The target is a zinc finger CGNR domain-containing protein from Actinomycetes, or possibly one domain of it: MHINPYGSDAVVLACALHNQPPSSPAELDAVCAEHGLNLEEETTQKDLGQVLDFLDSWAAVPDPGTDEAARIGRVNELLAAWAGPPQLTDHARDGWHLHYRPAPASTARIVCTMLSVGTALFLIERGTDAIATCAAEGCRTVFADRSRNRTQRYCSPACANRQAVRRHRRRAR

The starting design is a 77-residue minibinder: SALAELARMLASQAAEIEDPRVRRLVQDFLEAVARGEATPEQAEEVREHEEDSEVQMLVGLGLEVFRIMQRRRRRRR

In silico complex, binder last:
């Protein structure tokens, strides 16, 4: 039986890469493989740079300062960049023609298409605020809220417990 | 619907799959998902063809769209 690594798991990968951005092409490959995406081509430094640029733009999605319209706008920009249809262009001054995205199979294209579409699908299913920053004081970890009632506020039980202790101490004062 | 539009977009990306048998299978599945006509049997068949990273990505995303659409049908009784 195959476990599908791409549905809600694409957002888990996006969160993992955001929370600890890879510092080398090998690290990007390793994190992707941990999430079930086994890249066949050698990942280049250019691929890493493109993925890191994607992640910088994607960071608006879980940012508590981003309102719904801005969040949706950012997702649409990422979809247009990585999953959009061919564009009419005159780049080589050869006349107007349709241009598909650069050659398929680059690591950057595969990863960024998966992350942009996977993000859109997750928000469609779970709500536009379902990818969030942990509410615990001092935590900046981003997580995807996969809870049944969309009630998750913390990235982990440890953060939830820590914050519960802090609230108790404040009420006791 | 936004899900149907995403499925159609994935189908257009599948046009670049090199193996014509795999390309046809994946495109047919994604177009069926977009029309709300995909079956569980089609979904299982397409899962057997995750041989390269681009196919793996398109199939995986297509299966997620299919899963979401099936879940929504149950909730809208």
């Amino acid at each position: 039986m195959h476990i599908n690594p791409y549905g809600s798991d694409a957002v888990v990968l996006a969160c993992a890469l955001h929370n600890q951005p890879p510092s080398s092409p090998a690290e990007l490959d390793a994190v992707c493989a941990e999430h079930g995406l086994n890249l066949e081509e050698e990942t280049t430094q250019k691929d890493l740079g493109q993925v890191l640029d994607f992640l910088d733009s994607w960071a608006a999605v879980p940012d508590p300062g981003t309102d719904e319209a801005a969040r949706i706008g950012r997702v649409n920009e990422l979809l247009a960049a990585w999953a959009g249809p061919p564009q009419l262009t005159d780049h080589a001054r050869d006349g107007w023609h349709l241009h598909y995205r650069p050659a398929p199979a680059s690591t950057a294209r595969i990863v960024c298409t998966m992350l942009s579409v996977g993000t859109a699908l997750f928000l469609i299913e779970r709500g536009t605020d379902a990818i969030a920053t942990c509410a615990a004081e001092g935590c900046r970890t981003v997580f995807a809220d996969r809870s049944r009632n969309r009630t998750q506020r913390y990235c982990s039980p440890a953060c939830a417990n820590r914050q519960a202790v802090r609230r108790h101490r404040r009420r006791a004062r | 619907s936004a899900l149907a539009e995403l499925a159609r977009m994935l189908a257009s990306q599948a046009a670049e799959i090199e193996d014509p048998r795999v390309r046809r299978l994946v495109q047919d599945f994604l177009e069926a998902v977009a029309r709300g006509e995909a079956t569980p049997e089609q979904a299982e068949e397409v899962r057997e063809h995750e041989e390269d990273s681009e196919v793996q990505m398109l199939v995986g995303l297509g299966l997620e769209v299919f899963r979401i659409m099936q879940r929504r049908r149950r909730r809208r009784r």

The site is a largely nonpolar helical surface, including target I110, M114, V117 and L121, bordered by charged R109 and E125 and a loop carrying Y6. The binder lays helices 1 and 4 against it. All structures and binding outcomes here are computed, not measured.

## D52N and R67H

With D52N and R67H, engagement with the target likely fades. Binder D52 lies near target E40, so removing its charge looks harmless, and R67 has no stable partner. But the variant cannot be placed reliably on the target, which leaves the loss unexplained.

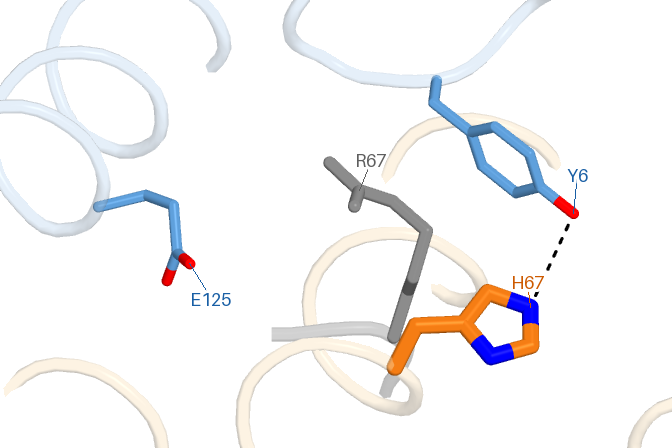
R67H near target Y6 and E125, with the old side chain gray, the new one orange and target residues blue. Only one of the repeated predictions is pictured each time, with dashes for its possible hydrogen bonds; some don't hold up in repeat predictions, and the text doesn't count them.

## D52Y and L61Y

Once D52Y and L61Y are introduced, the binder is predicted to bind far more loosely. Binder L61 rests against target M114 and V117, where tyrosine may be too bulky. That is only an inference, since the placement is again uncertain and D52Y could contribute.

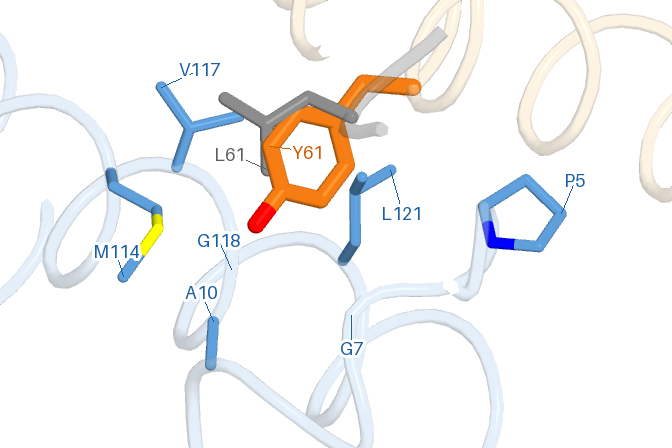
L61Y amid target residues including M114, V117 and L121.

## V65I

The predicted effect of V65I on binding is an improvement. Valine and isoleucine both sit against target L121, and the extra carbon probably fills this nonpolar contact better. The variant becomes the current lead.

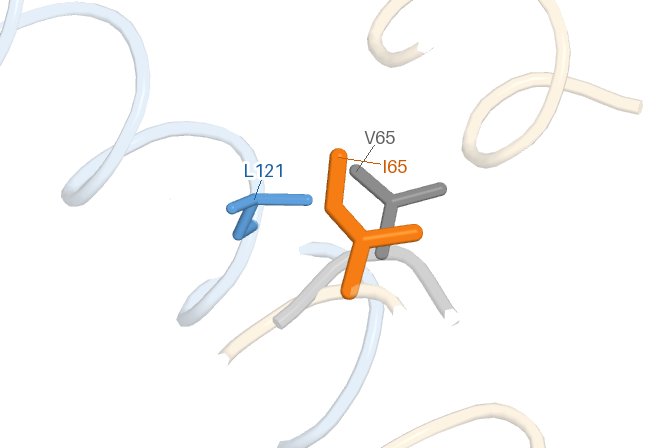
V65I beside target L121.

## Q13A, G60E and I65V

With Q13A, G60E and I65V, engagement likely weakens. Binder E60 hydrogen-bonds to target S8, while position 13 trades light contact with target A83 and T113 for M114. The binder shifts: helix 1 gains contacts with target L79 and A120, but helix 4 loses some with N38, L39 and I110. Glutamate may need room that glycine did not, though reverting I65 also undoes a gain.

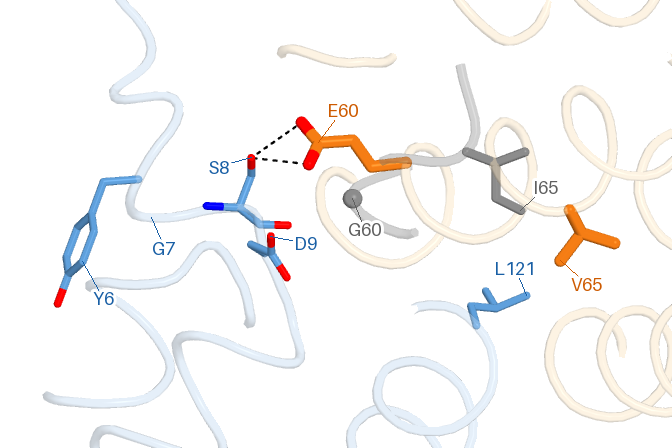
G60E and I65V with target Y6, G7, S8, D9 and L121.

## R47V, S53Y and I68H

With R47V, S53Y and I68H in place, the binder is expected to bind much more loosely. In the current lead, R47 meets target Y6, S53 fits against L39 and I110, and I68 touches E125. Tyrosine could crowd the serine's space, but no trustworthy arrangement emerges, and the three substitutions cannot be separated.

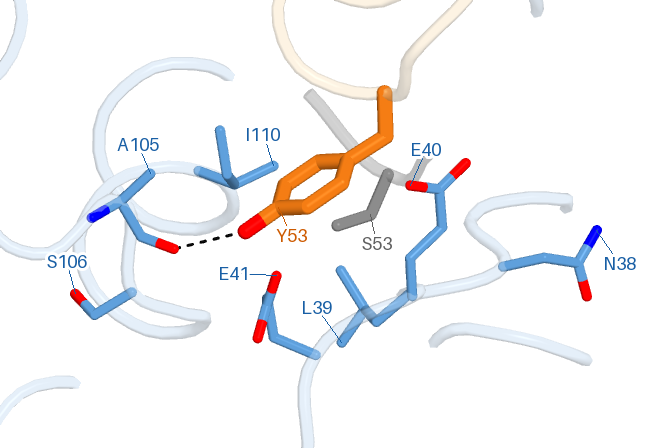
S53Y among target residues including L39, E40 and I110.

## E54L

Against the current lead, E54L improves predicted binding. The glutamate lies against target I110, whereas leucine only grazes I110 and A105. Closer packing therefore does not explain the gain; removing a charge from a nonpolar patch may. E54L is carried forward.

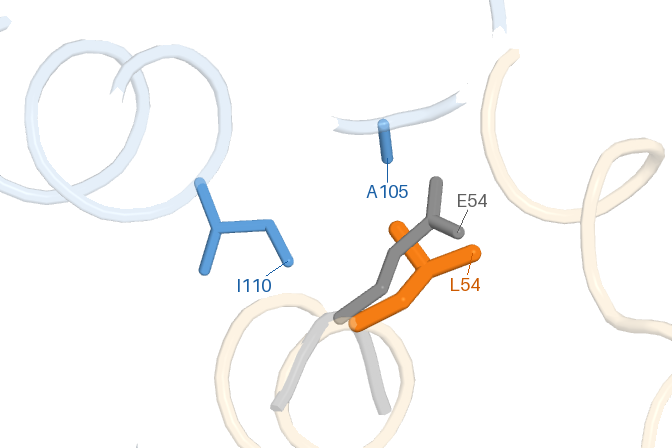
E54L beside target A105 and I110.

## E51P

The E51P variant's engagement likely remains steady. Neither side chain at this binder loop position holds a target contact, and the loss of packing between binder Q56 and target N38 has little apparent cost. The current lead stands.

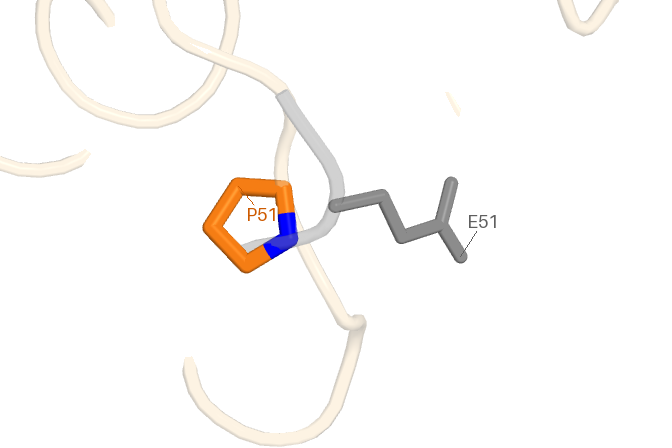
E51P, with no target residue close enough to draw.

## P40E

Once P40E is made, the binder is predicted to bind about as before. Neither proline nor glutamate at this helix 3 position engages the target, which fits the result. The substitution is not kept here.

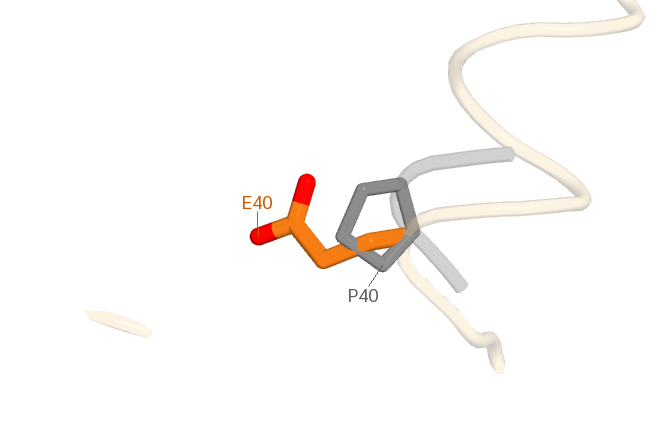
P40E, with no target residue near enough to show.

## E16N and E51D

The computed effect of E16N and E51D is neutral. Binder E16 brushes target Y100, A105 and R109, while asparagine hydrogen-bonds to the backbone of P102, perhaps an even exchange. Position 51 still has no lasting contact, and the current lead is unchanged.

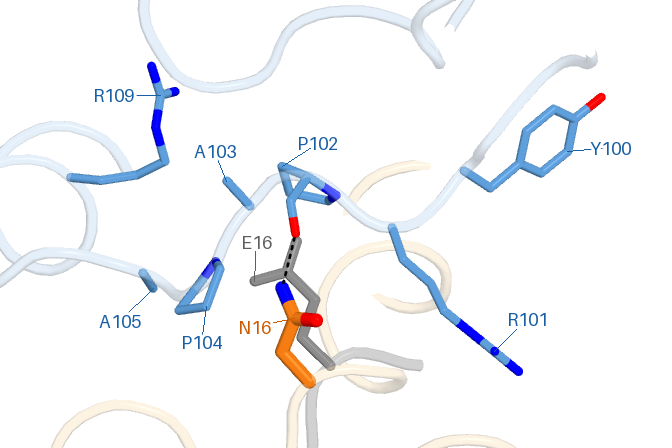
E16N near target Y100, P102, A105 and R109.

## E64Q and R71E

With E64Q and R71E, engagement likely intensifies. Binder E64 presses against target G7 and L121; glutamine touches S8, D9, A10 and L121 more lightly. Binder R67 now forms salt bridges with target D9 and E125, while R72 exchanges its E125 salt bridge for a hydrogen bond to the I124 backbone.

Neutralizing position 64 plausibly suits these acidic surroundings. E71, replacing an arginine that only skimmed target E125, puts like charges together, yet may help redirect the neighboring arginines. Neither substitution is tested alone, and both join the current lead.

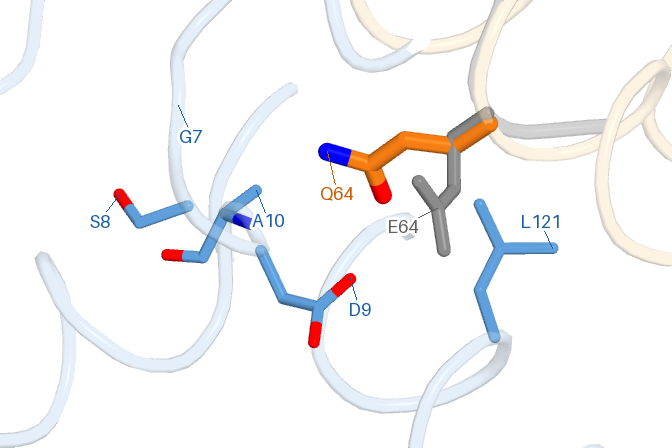
E64Q with target G7, S8, D9, A10 and L121.

## V33L, P40E and D52T

Once V33L, P40E and D52T are combined, the binder is predicted to bind more tightly. None of these positions holds a target contact before or after, so any explanation is indirect, perhaps a subtle change in the binder's fold. P40E was neutral alone in an earlier background, but that does not settle the credit. All three are kept.

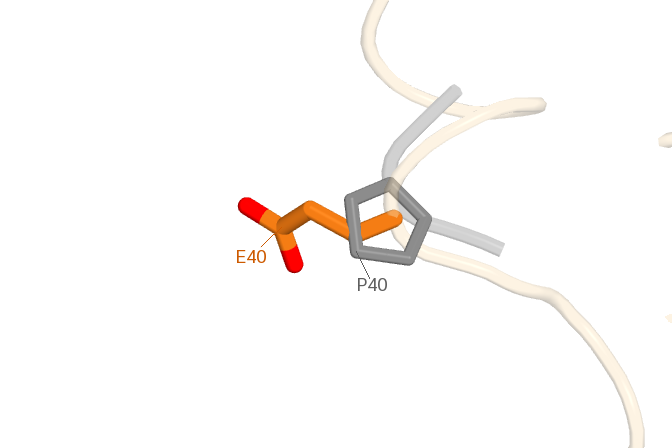
P40E, with no target residue within drawing range.

## Q56H and E71R

The predicted effect of Q56H and E71R is a large reduction in binding. Binder Q56 hydrogen-bonds to both the side chain and backbone of target N38; histidine instead touches P5 and bonds to the G36 backbone. R71 forms a salt bridge with target E125, but binder R67 loses D9 and R72 loses the I124 backbone. Despite new backbone hydrogen bonds from binder Q13 and S53, the rearranged polar network appears to be a poor trade.

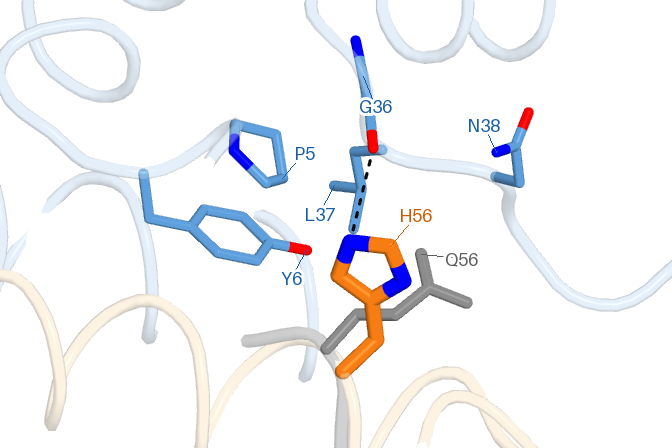
Q56H near target P5, G36 and N38.

## L10K and R67H

With L10K and R67H, engagement likely falls sharply. Binder H67 contacts target Y6 and hydrogen-bonds to E125, but the shorter, mostly neutral side chain gives up arginine's salt bridges. Lysine brings a charge to position 10, where leucine lightly met target T113 and V117, and now grazes A83 and T113. Although binder L6 and Q64 gain contacts, helix 1 loses those with target A83 through M9, R109 through E16, and I124 through L3. Either substitution could be responsible.

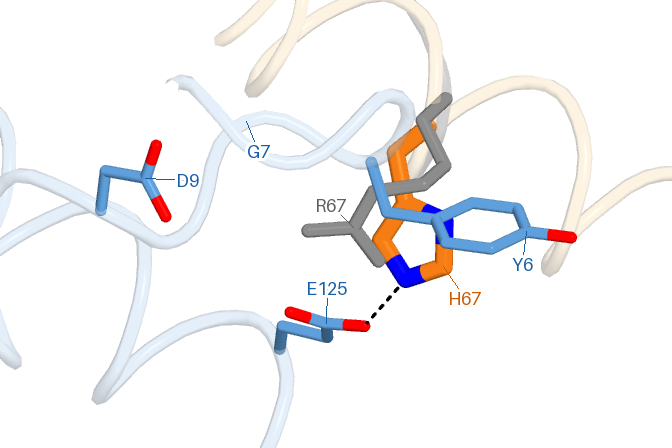
R67H with target Y6, G7, D9 and E125.

## S12A

Once S12A is introduced, the binder is expected to bind much as before. The serine only brushes target Y100 and alanine loses that contact, suggesting the hydroxyl contributes little. The current lead stays.

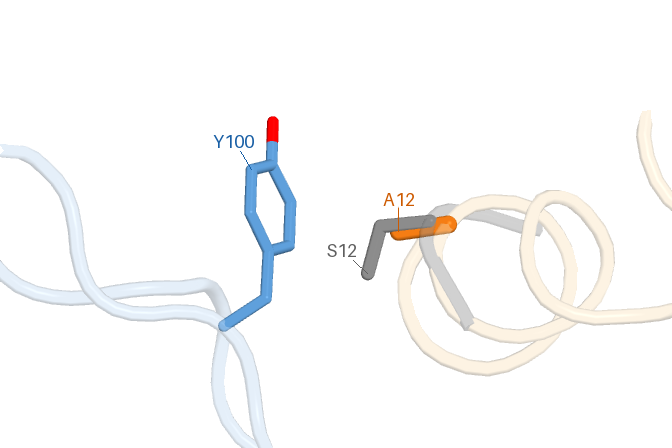
S12A near target Y100.

## L3P, Q13R and I68S

The computed effect of L3P, Q13R and I68S is a steep drop in binding. Binder P3 still touches target I124, and R13 turns glutamine's glancing contacts into packing against Y100 and a hydrogen bond to the W82 backbone. However, S68 keeps only target E125, giving up L121. Binder R72 also loses its I124 hydrogen bond, and R75 approaches the like-charged target R126. Poorer coverage of L121 is a plausible cause, though not an isolated one.

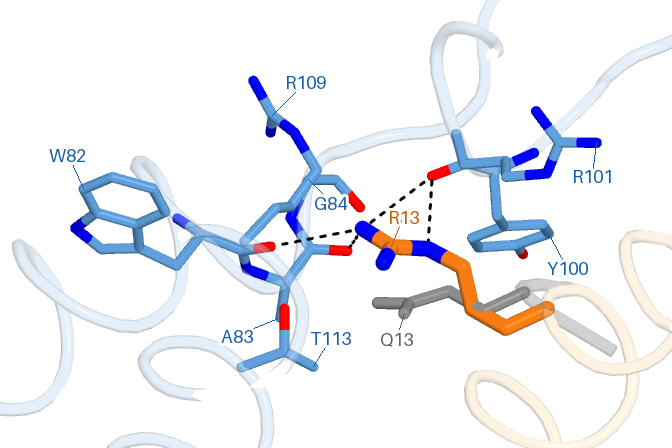
Q13R among target residues including W82, Y100 and R109.

## The final design

The best design carries V33L, P40E, D52T, E54L, E64Q, V65I and R71E: SALAELARMLASQAAEIEDPRVRRLVQDFLEALARGEATEEQAEEVREHEETSLVQMLVGLGLQIFRIMQERRRRRR

It has a confidently modelled interface and is predicted to bind far better than the starting design.

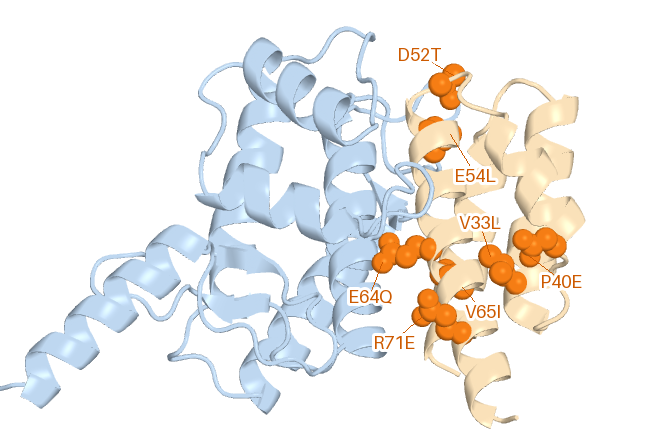
The final complex, with the target pale blue, the binder pale orange and side chains that differ from the start as orange spheres.

The predictions favor a nonpolar center built mainly on binder helix 4. M57 and L61 cover target I110, T113, M114 and V117, while L6, I65 and I68 gather around L121. Isoleucine outperforms valine at position 65, and leucine outperforms glutamate at 54. On helix 1, L3 and M9 extend the contact to target I124 and A83.

Around that center, the models favor well-placed polar groups: binder Q56 at target N38, neutral Q64 at D9 and A10, R67 bridging D9 and E125, and R72 at the I124 backbone. Binder E16 pairs with target R109, though an asparagine-containing variant fares similarly. Positions 12, 40 and 51 tolerate the substitutions tried.

The substitutions to be wary of are tyrosine at binder positions 53 or 61, charge at 10 or 60, histidine at 56 or 67, and serine or histidine at 68, although each was tested only alongside other changes. A new salt bridge or hydrogen bond does not guarantee better predicted binding when established contacts give way around it.